Client: A tryptophan stands out in this site on a bacterial DM2 domain-containing protein. What does a minibinder need to fit around it?

The target sequence is: MKALTLSPQLAAVVGDKPLPRTEIVSKLWTYIKSKGLQDKVNKRMINADDKLKAVFGKPQVSMFEMAGLIGKHVK

The starting binder is: SEEELADIRKLIERMARSKVPARRRMGRNFRKLFKLAANNPRLLRRLSNIFLVVHGMPDDILRENVGAVEEFLQRVLREEYGEDFEFEFDEDDD

The predicted pose of the binder on its target:
């Protein structure tokens, strides 16, 4: 898959190196896991920290929304 | 795009051959889903986005969320094909 250039907001989370979409998603999951951002009760929901709020535009999203939101932050 | 879809299909096949049982089951289910949606570009786009999220999950997160993923996929299919639609997810082998 082609490497994509990241917005500053997404780069703050996964790094500023251009990456294929698959690697961006993988690094995003690693970030979410390492920071403990999955909701403890409804595990499909992600509770954004300050950096992820800049990417998501809101404090909580479902994991299934994430792929569409990532699309707004790559070129 | 057709290039991105072709890449996703290759990743589905790799997932279906995974040594991790949850990942293998999920890969086989996505293979069936992409066959079902072969002539439905809107559904293929939705399934591709869901696939990318699932493909990127660490193994432990995937194992914990197989049920939630399958439940969401069933909802997506019912939105597309009607509330009476029931997709049969593969469970097996191990």
């Amino acid at each position: 898959m082609k490497a994509l250039t990241l917005s500053p907001q997404l780069a703050a989370v996964v790094g500023d190196k251009p990456l294929p979409r698959t690697e961006i998603v993988s690094k995003l999951w690693t970030y979410i896991k390492s920071k403990g951002l999955q909701d403890k009760v409804n595990k499909r929901m992600i509770n954004a920290d300050d950096k992820l709020k800049a990417v998501f535009g809101k404090p909580q999203v479902s994991m299934f929304e994430m792929a569409g939101l990532i699309g707004k932050h790559v070129k | 795009s057709e290039e991105e879809l072709a890449d996703i299909r290759k990743l589905i096949e790799r997932m279906a051959r995974s040594k991790v049982p949850a990942r293998r089951r999920m890969g086989r289910n996505f293979r069936k889903l992409f066959k079902l949606a072969a002539n439905n570009p809107r559904l293929l786009r939705r399934l591709s986005n869901i696939f990318l999220v699932v493909h990127g999950m660490p193994d432990d997160i995937l194992r914990e969320n197989v049920g939630a993923v399958e439940e969401f996929l069933q909802r997506v299919l019912r939105e597309e094909y009607g509330e009476d639609f029931e997709f049969e997810f593969d469970e097996d082998d191990d």

Consultant: That is the target's W29, which meets binder residues V53 in helix 3, M57 and P58 in the following loop, and I61 in helix 4. Acidic side chains on helix 4 pair with the target's K33, K43 and R44. All structures and binding effects here are computed, not measured.

Client: What does K32R/F72H do to the binder?

Consultant: This candidate is predicted to bind more tightly and becomes the parent, the design that further mutations build on. In helix 4, H72 rests against the target's F64 as phenylalanine does, but with a smaller, more polar ring. Position 32, in helix 2, has no lasting target contact either way. The contacts don't explain the gain, and neither mutation can take sole credit.

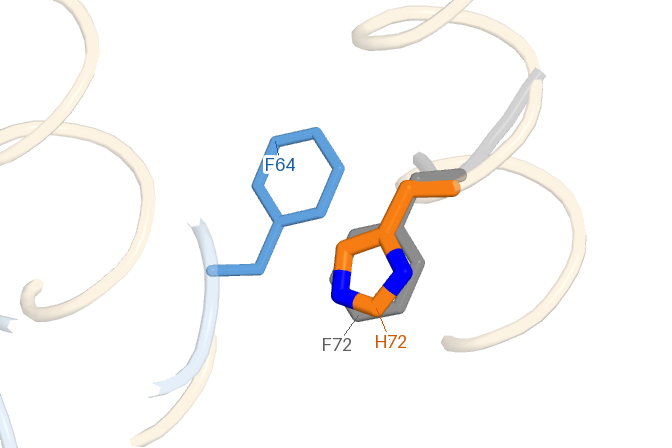
F72H beside target F64, with the old side chain gray, the new one orange and the target blue. Here and below, any dashes link polar atoms that lie close in one sampled model; some don't hold up in repeat predictions, and the text doesn't count them.

Client: What about E64D, in helix 4?

Consultant: It is predicted to be harmless, with no gain, so the parent stays. The shorter aspartate loses the salt bridge to the target's K43 and only grazes it, suggesting that this pairing contributes little here.

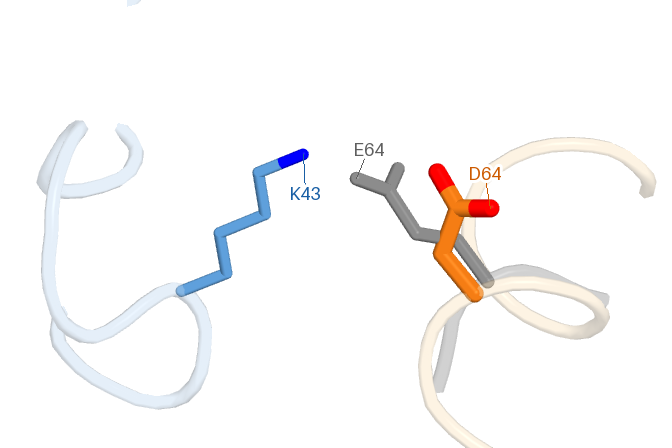
E64D beside target K43.

Client: And G56L, at the end of helix 3?

Consultant: The candidate is predicted to bind more weakly. Glycine skims the target's V25, S26 and W29, whereas leucine presses against its T22 and V25. Binder H55 loses target T22, and binder E4 loses target M1. Although other contacts form, a side chain here may disturb the close approach of the helices.

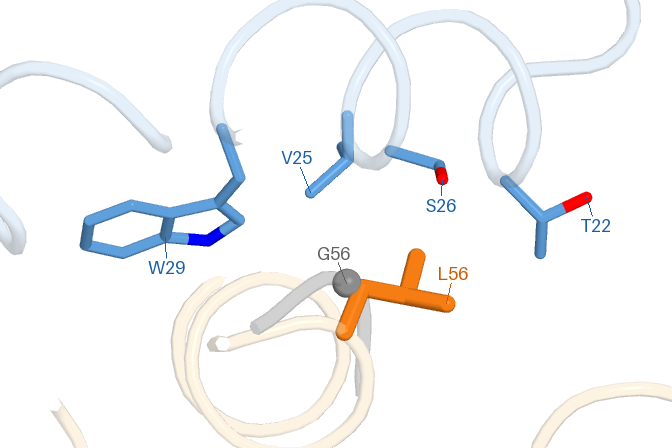
G56L with target T22, V25, S26 and W29.

Client: How does the loop mutation M57S fare?

Consultant: It is predicted to be harmful. Methionine spans the target's W29 and M63, while small, polar serine reaches only W29. Binder I50 and I61 also lose the target's F64 and K33, respectively. The long nonpolar chain probably fills space that serine leaves empty.

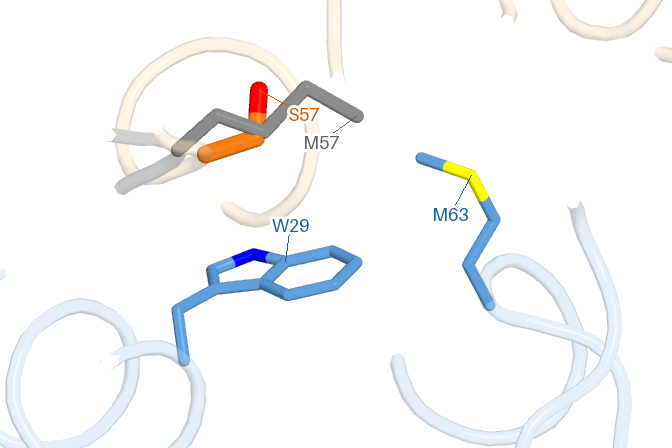
M57S with target W29 and M63.

Client: What happens with L11I/M57I?

Consultant: This pair is predicted to bind far more weakly. Position 11, in helix 1, stays at the fringe of the interface. I57 keeps the target's W29 but misses its M63, and the same I50 and I61 contacts disappear. Branched isoleucine may lack methionine's flexible reach, though L11I could share the blame.

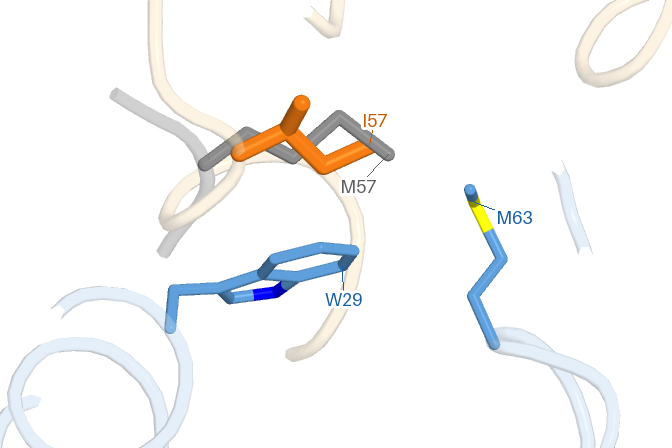
M57I with target W29 and M63.

Client: And V53T/P58V?

Consultant: Together they are predicted to be harmful. T53 keeps valine's backbone hydrogen bond and packing with the target's W29 and adds its M63, but brings a hydroxyl into nonpolar surroundings. Position 58 shifts from target W29 to K33. Either burying that hydroxyl or losing proline's rigidity in the loop could be costly.

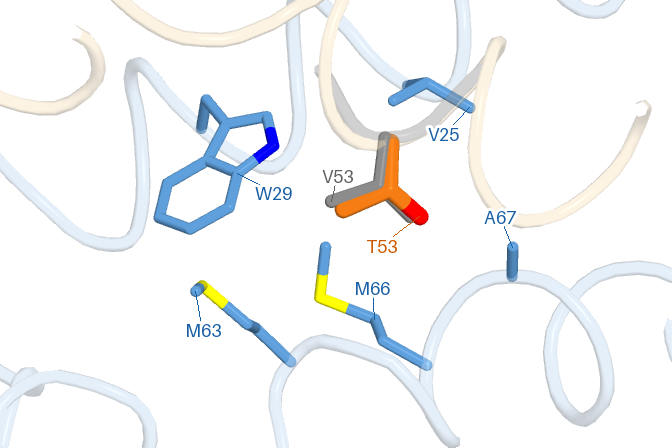
V53T among target V25, W29, M63, M66 and A67.

Client: What does V53W do?

Consultant: The candidate is predicted to bind far more weakly. Tryptophan keeps the contacts with target W29, reaches the target's V25, L28, I32, M66, A67 and I70, and hydrogen-bonds to its M63 backbone. Yet binder E4 loses its salt bridge to target R21, while I50 and H55 lose target F64 and T22. The bulky ring seems to fit at the expense of the wider interface.

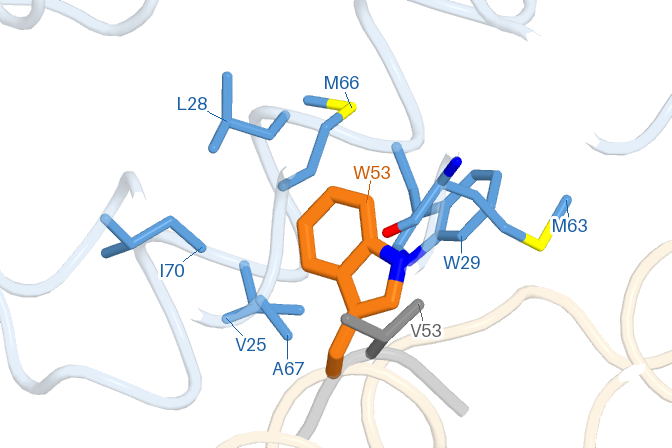
V53W among target V25, L28, W29, M63, M66, A67 and I70.

Client: How about I61V/E64L, both in helix 4?

Consultant: That combination is predicted to be harmful. The shorter V61 still meets the target's W29 but no longer its K33. L64 gives up the salt bridge to target K43 and finds no stable partner. Since E64D loses that bridge harmlessly, I suspect the trimmed isoleucine or the loss of negative charge.

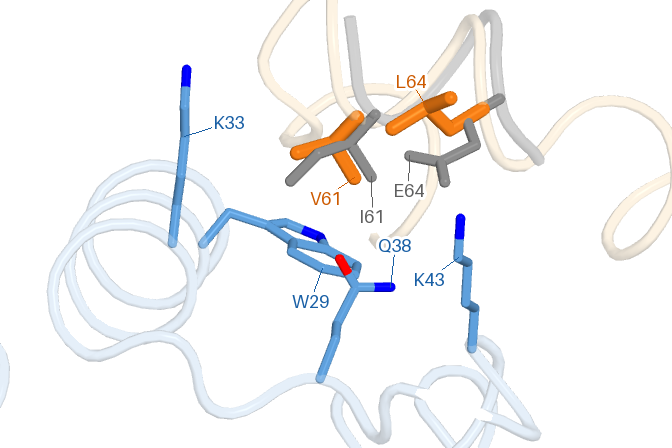
I61V/E64L with target W29, K33, Q38 and K43.

Client: What comes of H72T?

Consultant: With threonine, the design is predicted to bind more weakly. Both residues touch the target's F64, so the partner alone doesn't explain it. A flat ring plausibly covers that aromatic side chain better than a short branched one.

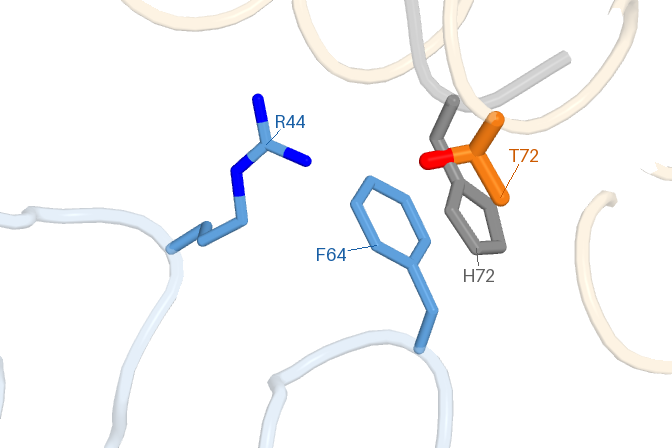
H72T with target R44 and F64.

Client: And G56N/E71Y?

Consultant: This candidate is predicted to bind more weakly. Where glycine makes only light contact, N56 hydrogen-bonds to the target's T22 and lies against its V25 and S26. As with G56L, binder H55 loses target T22. In helix 4, Y71 forfeits the salt bridge to target R44 without a replacement. Crowding, the lost charge pair or both may be responsible.

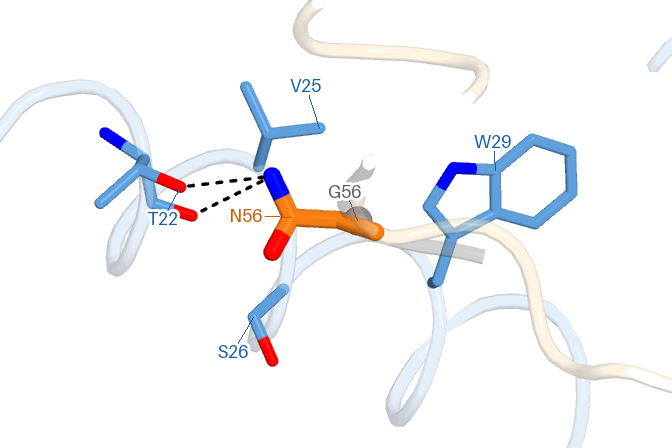
G56N with target T22, V25, S26 and W29.

Client: What about H55N/E64D?

Consultant: The pair is predicted to be harmless, and the parent is unchanged. In helix 3, N55 only brushes the target's T22, which histidine rests against, and D64 again loses the bridge to target K43. Neither contact seems essential, so losing the H55 contact probably doesn't by itself explain the earlier setbacks.

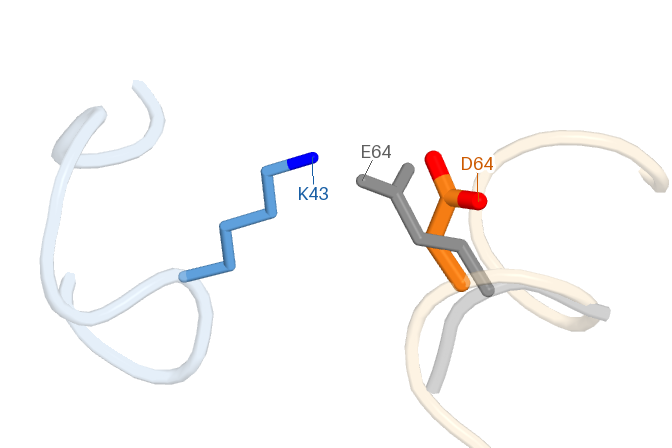
E64D beside target K43.

Client: How does N65T, in helix 4, turn out?

Consultant: It is predicted to be helpful and is carried into the new parent. Asparagine hovers at the edge of the target's Q38, K43 and M63, whereas threonine settles against M63, probably because its methyl group suits that nonpolar side chain. Binder I8, V53 and A68 also gain the target's M1, A67 and R44, respectively, though I61 loses target K33.

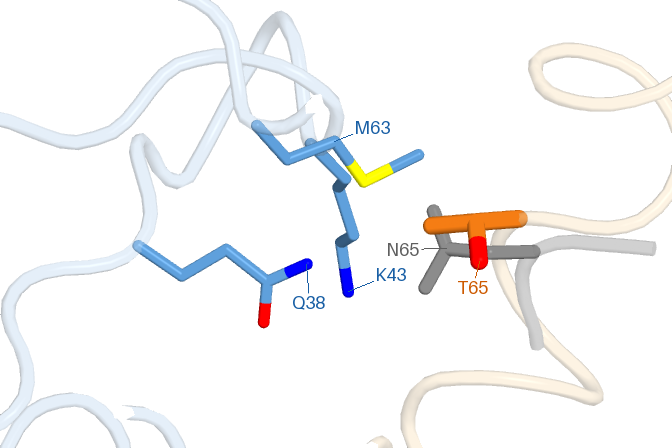
N65T with target Q38, K43 and M63.

Client: And N49D/H55L, both in helix 3?

Consultant: This candidate is predicted to bind about as tightly as the parent, which stays. Position 49 loosens from the target's A67, and position 55 from its T22, each to a glancing touch. Both positions appear fairly tolerant.

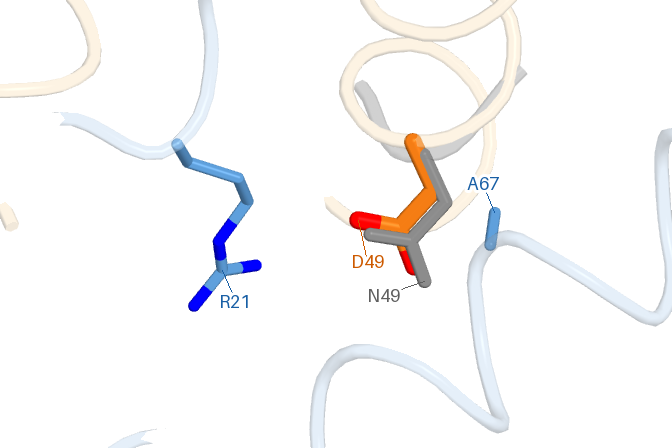
N49D with target R21 and A67.

Client: What does D7E/V53A do?

Consultant: It is predicted to be very harmful. In helix 1, either acid at position 7 touches the target's M1. A53 keeps the backbone hydrogen bond to target W29 but loses valine's packing against the target's W29, M63 and A67, and binder N49 loses that alanine too. An underfilled pocket is the likely cause, though V53A is not isolated.

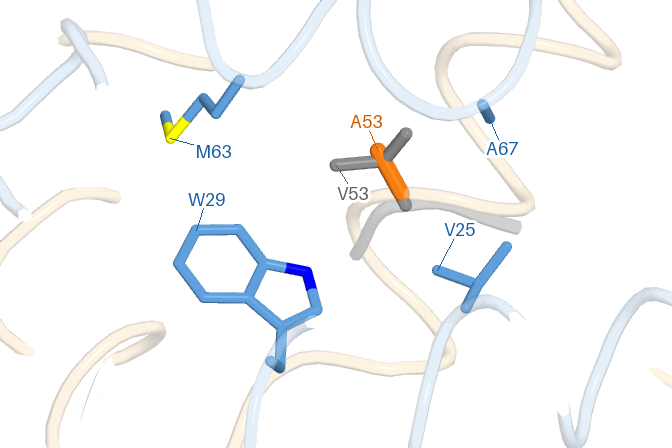
V53A among target V25, W29, M63 and A67.

Client: How about E64Y/H72S?

Consultant: The candidate is predicted to bind more weakly. Y64 trades the salt bridge for packing against the target's Q38 and K43, plus a backbone hydrogen bond with that lysine. S72 still touches target F64, but binder V69 no longer does. This fits a preference for a ring at 72, although tyrosine may contribute to the loss.

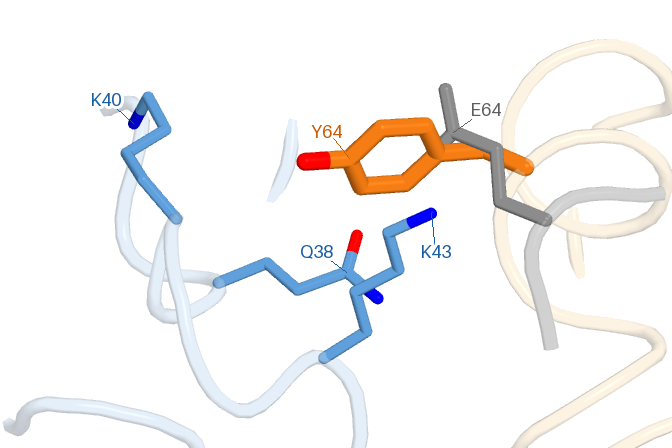
E64Y with target Q38, K40 and K43.

Client: And L11F/V53A?

Consultant: These mutations are predicted to be harmful. F11 reaches the target's M1, where leucine only grazes its T22, but binder I8 loses target M1. A53 loses both valine's snug packing and the hydrogen bond to target W29. Alanine again looks too small. The drop is milder than with D7E/V53A, for reasons the contacts leave unclear.

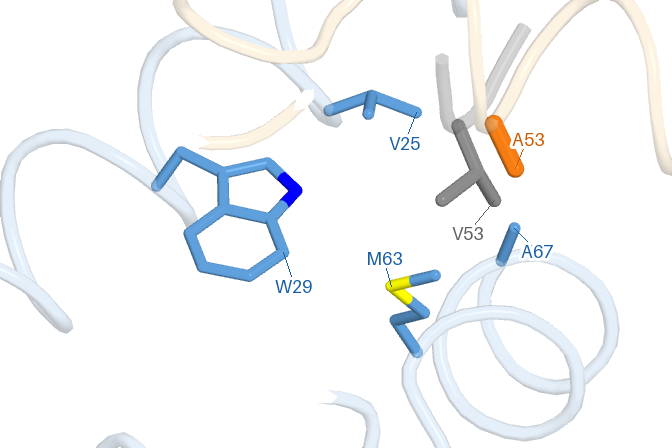
V53A among target V25, W29, M63 and A67.

Client: What happens with E64D/D92S?

Consultant: This candidate is predicted to bind more tightly and becomes the parent. Here D64 keeps the salt bridge to the target's K43, and binder I61 regains target K33. Position 92, in the binder's tail, has no lasting target contact before or after. E64D alone is neutral in the earlier parent, so the gain could reflect its new neighbour T65, the tail's reduced charge or both.

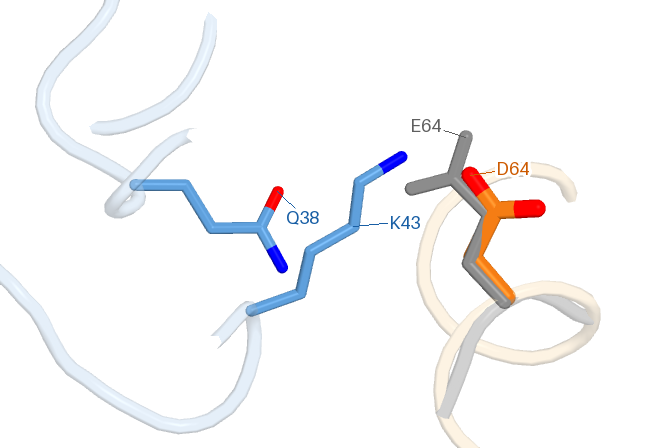
E64D with target Q38 and K43.

Client: Which design is best overall?

Consultant: That one, carrying K32R/E64D/N65T/F72H/D92S. It is predicted to bind far more tightly than the start, with a confidently modelled interface.

Its sequence is: SEEELADIRKLIERMARSKVPARRRMGRNFRRLFKLAANNPRLLRRLSNIFLVVHGMPDDILRDTVGAVEEHLQRVLREEYGEDFEFEFDESDD

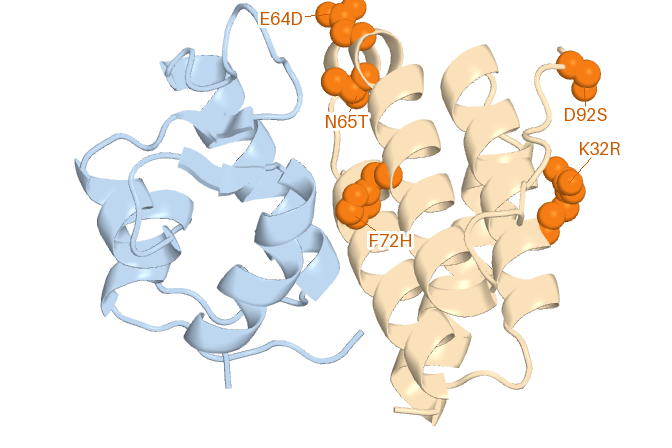
The whole final complex, with the target pale blue, the binder pale orange and side chains that differ from the start as orange spheres.

Client: So what does this target want from a binder?

Consultant: The predictions favor well-fitted nonpolar side chains against the target's W29, M63 and A67: valine at binder position 53, methionine at 57 and threonine's methyl group at 65. P58 and I61 seem worth keeping, though that evidence comes from paired mutations. Glycine suits the close approach at 56, and a ring at 72 suits the target's F64.

Around this core, the favored design has acids at 60, 64 and 71 facing the target's K33, K43 and R44, while positions 49 and 55 allow some variation. The predictions argue against adding bulk at 56, overfilling or underfilling the pocket at 53, and shortening the reach of 57. Extra local contacts are no advantage if they unsettle the rest of the interface.